Side-chain swaps in a minibinder against MgrA

The target is the bacterial HTH-type transcriptional regulator MgrA.

Target sequence: MQTQNICHDVLVELRKIMRAIDLHSKKLMQSFGLTGPQMIILKEIIKAERMPISLLAKNASLSHATVTSILDRLAKKEYVVRVRDVEDKRKIYVQASEQAKELISRAPALLQENFIEEFIKLEDWEQSLLLSSLQRIASMMNAKKIDASPILINHDIE

Starting minibinder: MSEEEFEEIAERAIRIVRENSDRERIERQLLRLMEDLSNEDLEELMSRLYRSGNPHLAFILRSIV

Backbone model:
């Protein structure tokens, strides 16, 4: 197999991944009126009953700014409420409304959840191989910007 | 939103990414740009970016909104 053919195949697989995320996002919006990150955050809040915003950001692997923005949108839809901790007034907890719990009970598994379910079944060596391969690809695509950029600023877009 | 409004917002989003190297600044400016868009408008914007050859920007937005 020629090196150019392998490079092309890698790019095709990346586009398939991006397409899968796009199609899943469209389906969630059509069915629930929520984005993927909004669904992730809402599911985390429901699972924990009551959750500090900082822990929510950590659990979802999102920045505090992004979590705050998502919570604002969920609050506008009356899916979450913010409650200030009585003992430590600097702590804010979030709780899901009953309407949100009803909505989530009808939600299909998220793309991320399905991926995780399959990924944990893999042997350690295969998990490491997949991670290493993706880290290398990410480095190749964003080498100059990664040191300063938090995320996937794809050179092809710029 | 009209097609012209979507195009203007998309161009501003592209400019934010192009003109900044600090990820936190990019994220904050994108979040502010998107602040007043409905979820439906957000999804349409991200879909338009994907179809118009900006899949990476669409992916970035999908990860923060």
């Amino acid at each position: 197999m020629q090196t150019q053919n392998i490079c092309h195949d890698v790019l095709v697989e990346l586009r398939k991944i991006m397409r899968a995320i796009d199609l899943h996002s469209k389906k969630l919006m059509q069915s629930f009126g929520l984005t993927g990150p909004q669904m992730i955050i809402l599911k985390e809040i429901i699972k924990a009953e009551r959750m500090p915003i900082s822990l929510l950001a950590k659990n979802a692997s999102l920045s505090h700014a992004t979590v705050t923005s998502i919570l604002d949108r969920l609050a506008k839809k009356e899916y979450v409420v913010r409650v200030r901790d009585v003992e430590d007034k600097r702590k804010i907890y979030v709780q899901a409304s009953e309407q949100a719990k009803e909505l989530i009970s009808r939600a299909p598994a998220l793309l991320q959840e399905n991926f995780i379910e399959e990924f944990i079944k893999l042997e350690d060596w295969e998990q490491s191989l997949l991670l290493s391969s993706l880290q290398r690809i990410a480095s190749m695509m964003n080498a100059k910007k990664i040191d300063a950029s938090p995320i996937l600023i794809n050179h092809d877009i710029e | 939103m009209s097609e012209e409004e979507f195009e203007e917002i998309a161009e501003r989003a592209i400019r934010i990414v192009r003109e900044n190297s600090d990820r936190e600044r990019i994220e904050r400016q994108l979040l502010r740009l998107m602040e007043d868009l409905s979820n439906e408008d957000l999804e349409e914007l991200m879909s338009r970016l994907y179809r118009s050859g900006n899949p990476h920007l669409a992916f970035i937005l999908r990860s923060i909104v």

Every structure and effect described here comes from computational prediction, and none has been measured.

The first mutant, E35A+N54K, ranks worse than the starting design. The binder's Glu35 only grazes the target's Arg73 and Lys76, and its Asn54 has no steady partner, yet with both loop residues swapped the complex can no longer be modelled with confidence. Losing an acid near two basic residues may matter, but the two swaps cannot be judged separately. The starting design remains the running best.

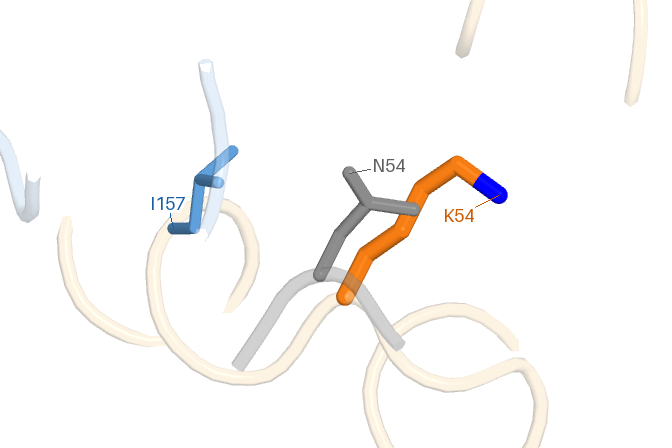
N54K laid onto the earlier pose near target Ile157, with the old side chain in gray, the new one in orange and the target in blue. Dashes in these pictures mark polar contacts in a single prediction; the text goes by what most predictions agree on, which may be fewer bonds.

With P55L, predicted binding is improved. Pro55, in the binder's fourth helix, rests against the target's Met18, whereas leucine only brushes it, so closer packing does not explain the gain. Leucine generally suits a helix better than proline does, and the benefit may lie in the binder's own structure. This mutant becomes the running best.

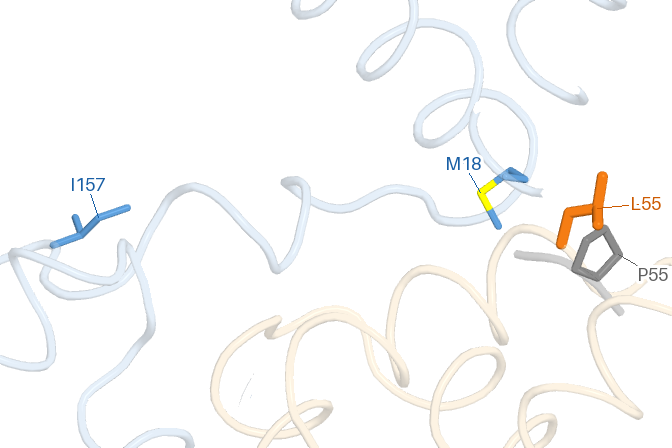
P55L with target Met18 and Ile157.

E27D is expected to hurt. Glu27, in the binder's second helix, hydrogen bonds to the target's Ser63 and Thr66. Aspartate has the same charge but is one methylene shorter, and it makes only glancing contact with them. The acid probably needs glutamate's reach to meet these hydroxyls, and Glu27 stays.

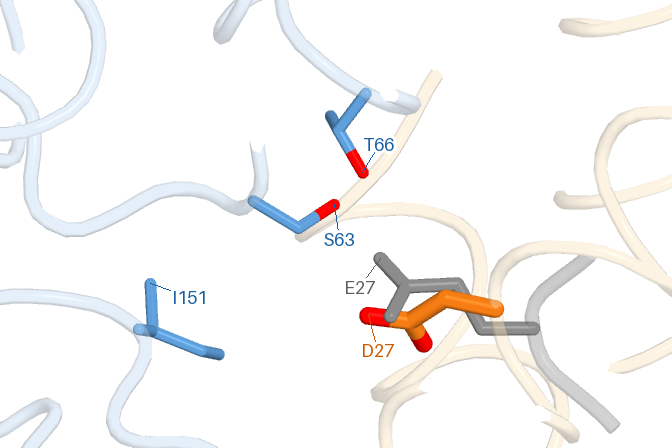
E27D with target Ser63, Thr66 and Ile151.

F59I ranks far worse than the running best. Phe59, in the fourth helix, lies against the target's Met18, and with isoleucine there the prediction finds no reliable binding arrangement. Both residues are hydrophobic, which suggests that shape matters: a flat ring offers methionine a broad surface that a smaller, branched side chain cannot. The swap is dropped.

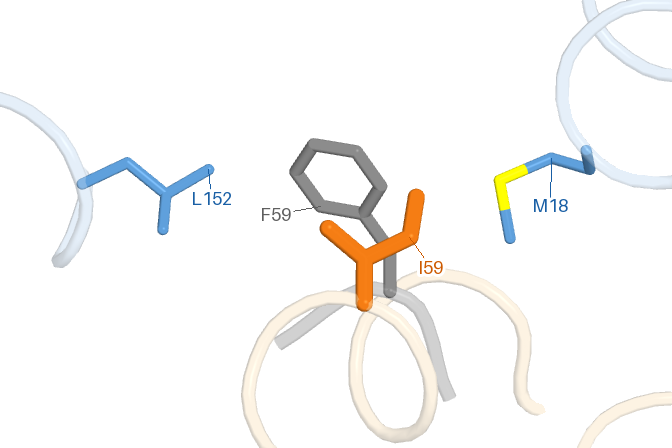
F59I laid onto the earlier pose, with target Met18 and Leu152.

Predicted binding is essentially unchanged by L55M. Methionine settles against the target's Met18, which the binder's Leu55 only brushes, but the closer contact brings no advantage. Both are nonpolar and comfortable in a helix, consistent with the earlier gain coming from the removal of proline. Leu55 is kept.

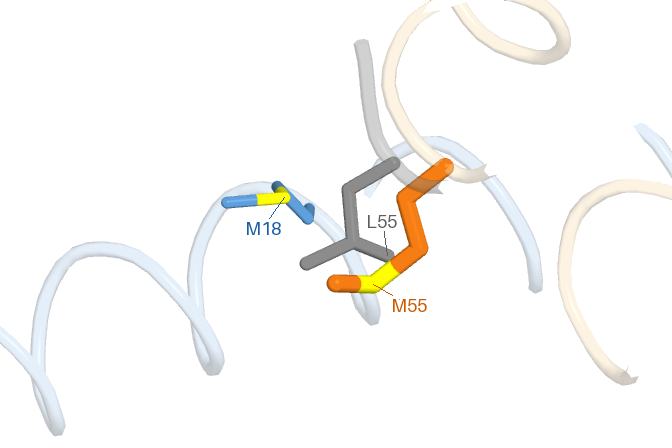
L55M with target Met18.

The double mutant R28K+I64V ranks worse. Arg28, in the binder's second helix, has slight contact with the target's Ala65, while Ile64, in the fourth, sits against the target's Thr66. Both swaps are conservative, yet together they leave the binder's placement uncertain. Valine may be too short to cover Thr66, although lysine could equally be responsible. Neither is carried forward.

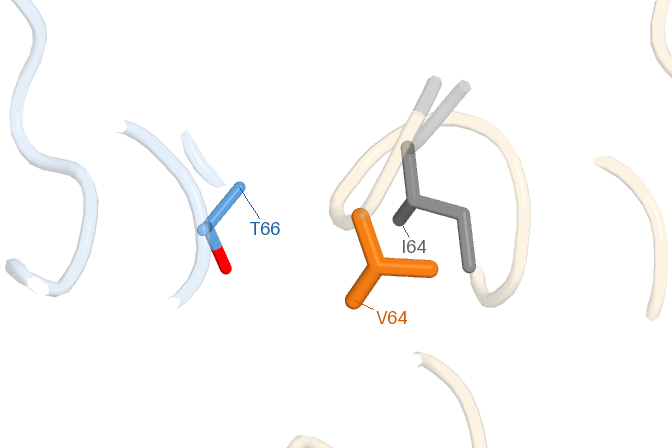
I64V with target Thr66.

E43M is expected to hurt badly. Glu43, in the binder's third helix, hydrogen bonds to the target's Ser25 and lies along Ser25, Lys26 and Met29. It is also near the target's Asp22, a like charge. Methionine removes that repulsion but gives up the acid's hydrogen bond, and no dependable pose emerges. Glutamate seems to contribute more than its awkward neighbor costs, so it stays.

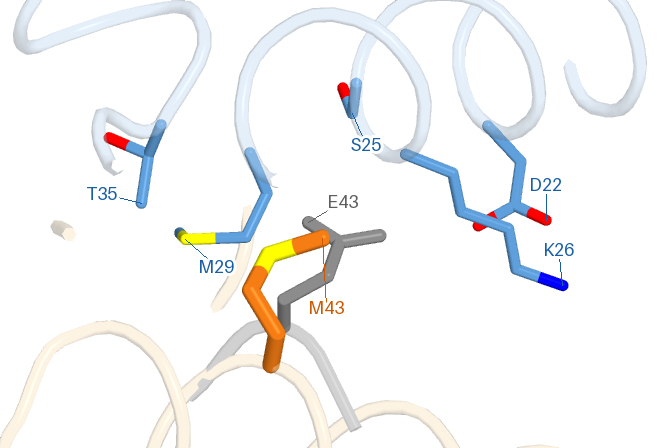
E43M with target Asp22, Ser25, Lys26, Met29 and Thr35.

With E43Y, predicted binding is greatly reduced. Tyrosine has a hydroxyl that could in principle take over the bond to the target's Ser25, but the modelled complex is again unreliable. That hydroxyl is uncharged and sits beyond a rigid ring, so it is probably a poor stand-in for a carboxylate. The running best is unchanged.

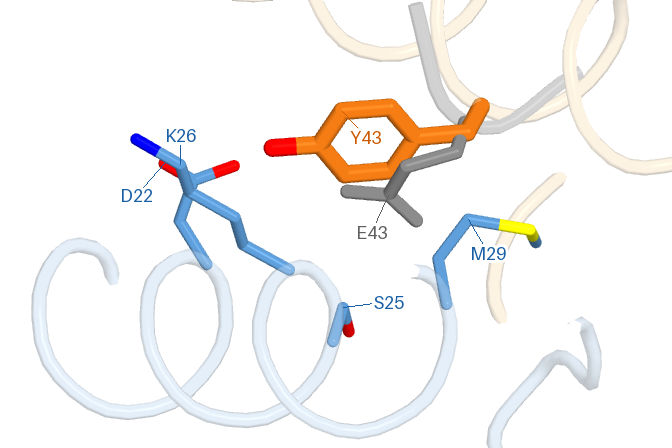
E43Y with target Asp22, Ser25, Lys26 and Met29.

F59V ranks far worse. Valine is smaller still than isoleucine, and replacing the ring that meets the target's Met18 again leaves no trustworthy pose. Both replacements lose aromatic surface, and both branch at the beta carbon, which helices tend to disfavor. Either feature could explain the results, and Phe59 is retained.

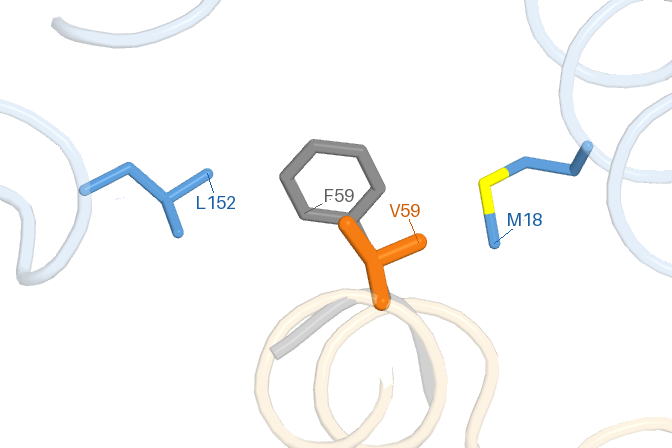
F59V laid onto the earlier pose, with target Met18 and Leu152.

Predicted binding is sharply reduced by E43F. Phenylalanine cannot reproduce Glu43's hydrogen bond to the target's Ser25, and the binder cannot be placed with confidence. Methionine, tyrosine and phenylalanine are all uncharged and bulkier than glutamate, so this position appears to need the acid's charge, its fit, or both. Glu43 remains.

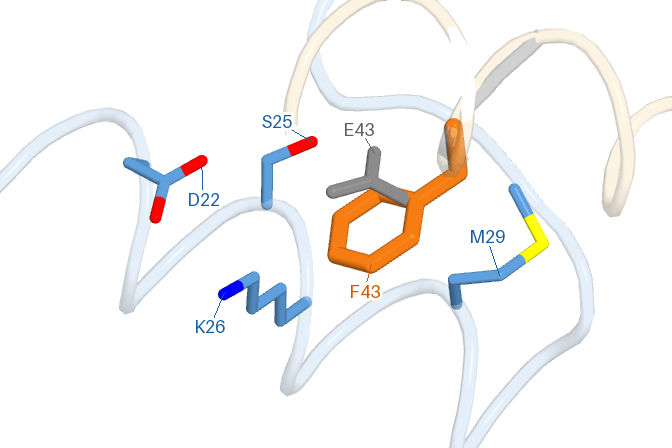
E43F laid onto the earlier pose, with target Asp22, Ser25, Lys26 and Met29.

N39L+V65I is expected to hurt a great deal. Asn39, early in the binder's third helix, rests on the target's Met29 and hydrogen bonds to Gln38, Arg73 and the backbone of Gly33. The binder's terminal Val65 bonds through its backbone to the target's Thr35 and Gln38. The mutant has no well-defined pose. Leucine cannot make the amide's bonds, whereas isoleucine keeps the same backbone, so N39L is the likelier cause, though it is not tested alone. Both swaps are discarded.

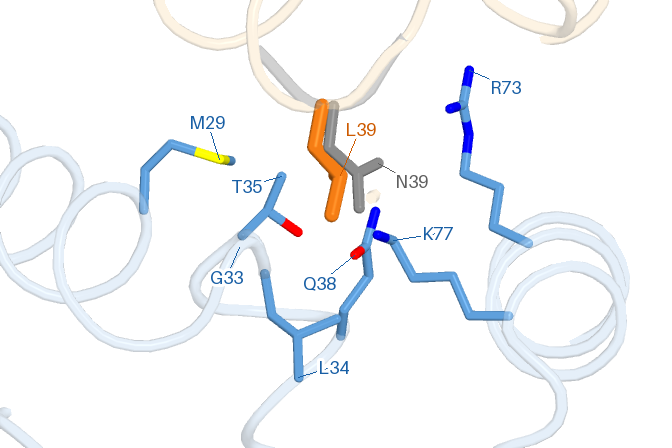
N39L laid onto the earlier pose, with target residues including Met29, Gly33, Gln38 and Arg73.

R51I ranks far worse. The binder's Arg51, in the third helix, sits near the target's Lys26, another positive charge. Isoleucine removes that apparent conflict, yet the prediction loses confidence in the complex. The contacts do not explain this; arginine may support the binder's own helix or polar surface. Arg51 is kept.

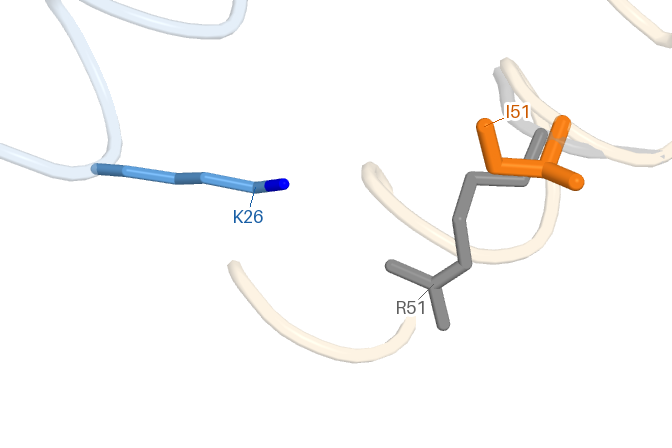
R51I laid onto the earlier pose, with target Lys26.

R62Y is expected to help. Arg62, in the binder's fourth helix, forms a salt bridge with the target's Asp22 and a hydrogen bond with Ser25. Tyrosine gives these up, but hydrogen bonds to Asp22 and spreads its ring across Met18, Ile21, Asp22 and Ser25. The pose shifts, and the binder's Glu43 gains a bond to the backbone of the target's Lys26. A ring with a polar tip plausibly suits this partly hydrophobic, partly polar patch. The mutant, which also carries Leu55, is the new running best.

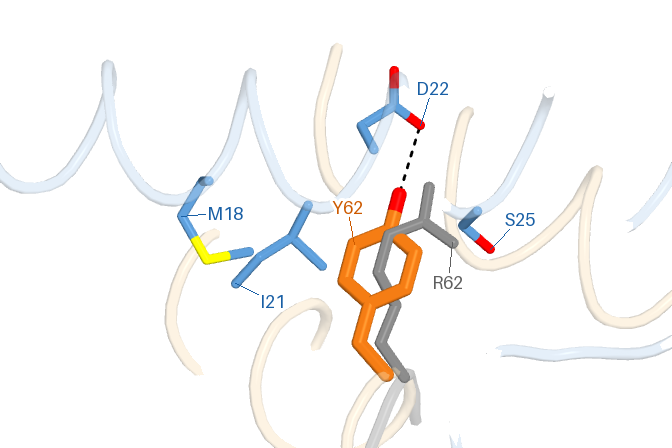
R62Y with target Met18, Ile21, Asp22 and Ser25.

Predicted binding is improved by M46K+N54Y. Lys46, in the binder's third helix, only skims the target's Ser25 and Thr35, as methionine did. In the binder's loop, Asn54 grazes the target's Leu152, while Tyr54 has no steady partner. The differences lie elsewhere, in a shifted pose. The backbone of the binder's Glu35 now bonds to the target's Arg73, and its Asn39 and Glu43 both settle against the target's Thr35. Glu43 also leaves the like charge of Asp22 and loses its contacts with Lys26. The gain may come from this reseating, and neither swap can be credited alone. Both join the running best.

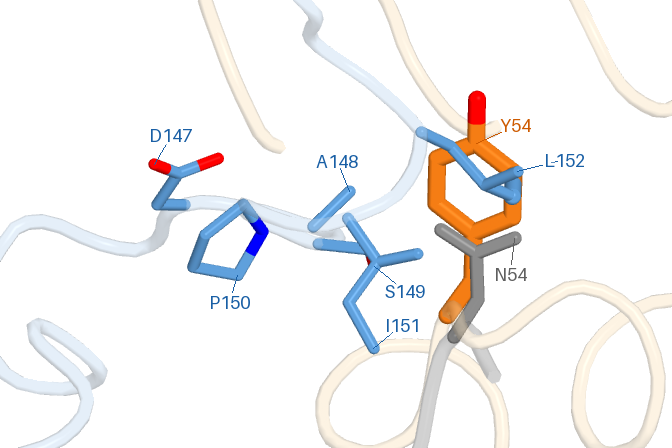
N54Y with the target stretch from Asp147 to Leu152.

L57A+V65T ranks far worse. Position 57, in the binder's fourth helix, has no steady target contact as either leucine or alanine. Val65 bonds through its backbone to the target's Thr35, and Thr65 loses that link. As the pose moves, the binder also loses the bond from Glu35 to Arg73 and the packing of Asn39 on Thr35 and Glu43 on Ser25. Alanine might loosen the binder's core, or threonine might unsettle its tail. Neither swap is kept.

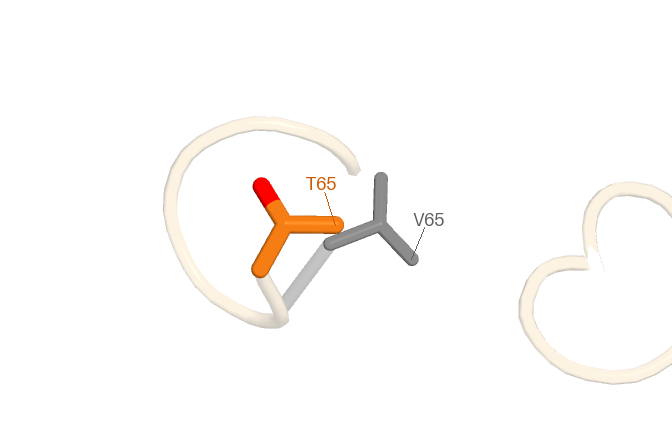
V65T with the old binder laid onto the new pose, and no target residue close enough to draw.

M34V leaves predicted binding about the same. This residue in the binder's second helix bonds to the target's Arg73 through its backbone, and valine preserves the bond, which probably explains the tolerance. The binder's Asn39 stops packing against the target's Thr35, at no evident cost. Met34 stays in the running best.

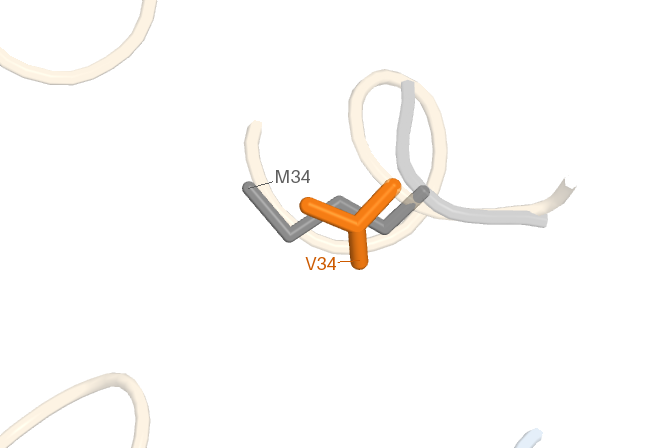
M34V, with no target residue close enough to draw.

L37F ranks about level with the running best. This binder loop residue also meets the target's Arg73 through its backbone, and phenylalanine keeps that bond without adding a new contact. The binder's Asn39 loses its own bond to Arg73, which suggests that this particular link can be spared. Leu37 is retained.

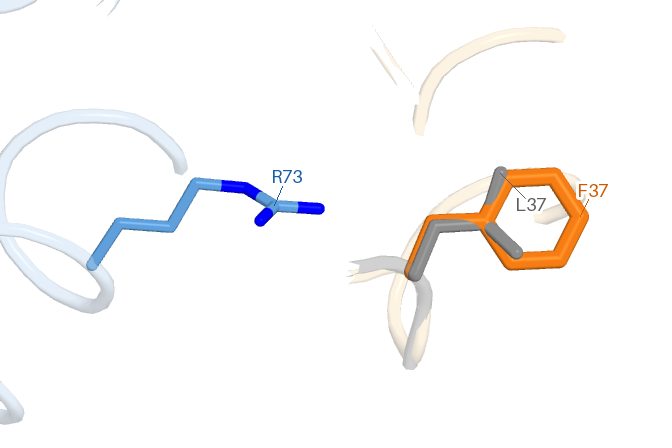
L37F with target Arg73.

V17I is expected to make little difference. Val17, in the binder's first helix, lightly touches the target's Ile146 and Ala148, and isoleucine has no steady contact there. Elsewhere the binder's Glu27 regains hydrogen bonds to the target's Ser63 and Thr66, without a better ranking. Position 17 appears peripheral, and the swap is not adopted.

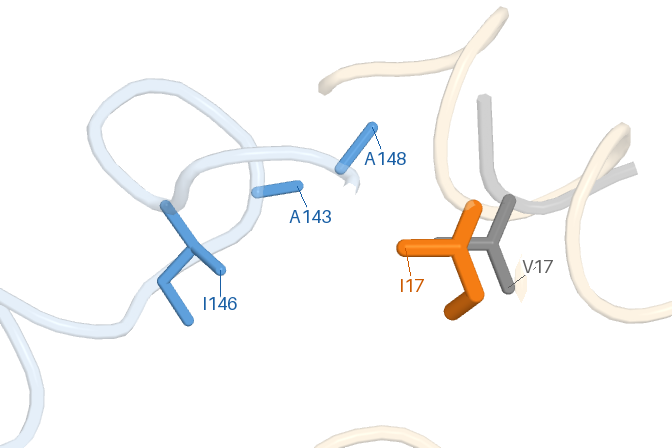
V17I with target Ala143, Ile146 and Ala148.

The overall best design carries M46K+N54Y+P55L+R62Y. It ranks far better than the starting design, and its interface is predicted with confidence.

Final minibinder: MSEEEFEEIAERAIRIVRENSDRERIERQLLRLMEDLSNEDLEELKSRLYRSGYLHLAFILYSIV

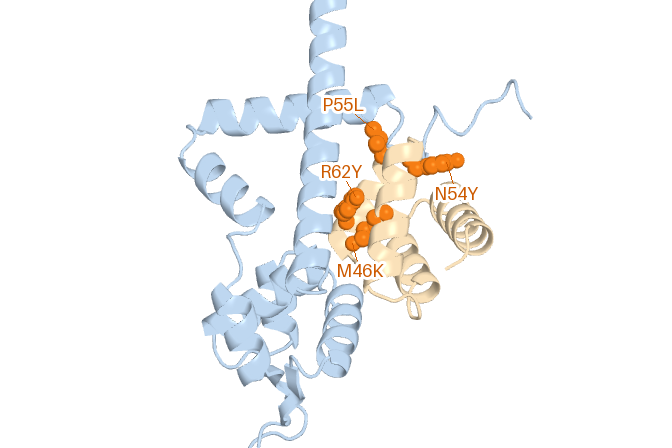
The final complex, with the target in pale blue, the binder in pale orange and the side chains that differ from the start as orange spheres.

Against the target's Met18 and Ile21, the predictions favor broad nonpolar surfaces from the binder's fourth helix: phenylalanine at 59, leucine or methionine at 55, and tyrosine at 62, whose hydroxyl also reaches Asp22. The binder's Tyr50 adds another ring against Met18 and Asp22, though it was never varied.

Around the target's Ser25, Met29, Gln38 and Arg73, the predictions favor polar side chains that both pack and hydrogen bond. Binder position 43 prefers glutamate, and 39 probably needs asparagine. The binder's Ser47 bonds to Asp22 and Lys26 in the final model, but is untested. Binder positions 34, 35 and 37 hold Arg73 through their backbones, and 34 and 37 each tolerate another hydrophobic residue. Near the target's Thr66, the favored design keeps the binder's Leu31 and Ile64 for packing and glutamate over aspartate at 27, while its Val65 backbone bonds to the target's Thr35. Lys46 and Tyr54 are favored as a pair, despite little direct contact.

The predictions argue against small branched residues at binder position 59, bulky uncharged ones at 43 and proline at 55, and they give reason for caution with swaps at 57, 64 and 65. They also warn against replacing a charged residue with a hydrophobic one just because a like charge is nearby: at both Glu43 and Arg51, doing so greatly reduces predicted binding.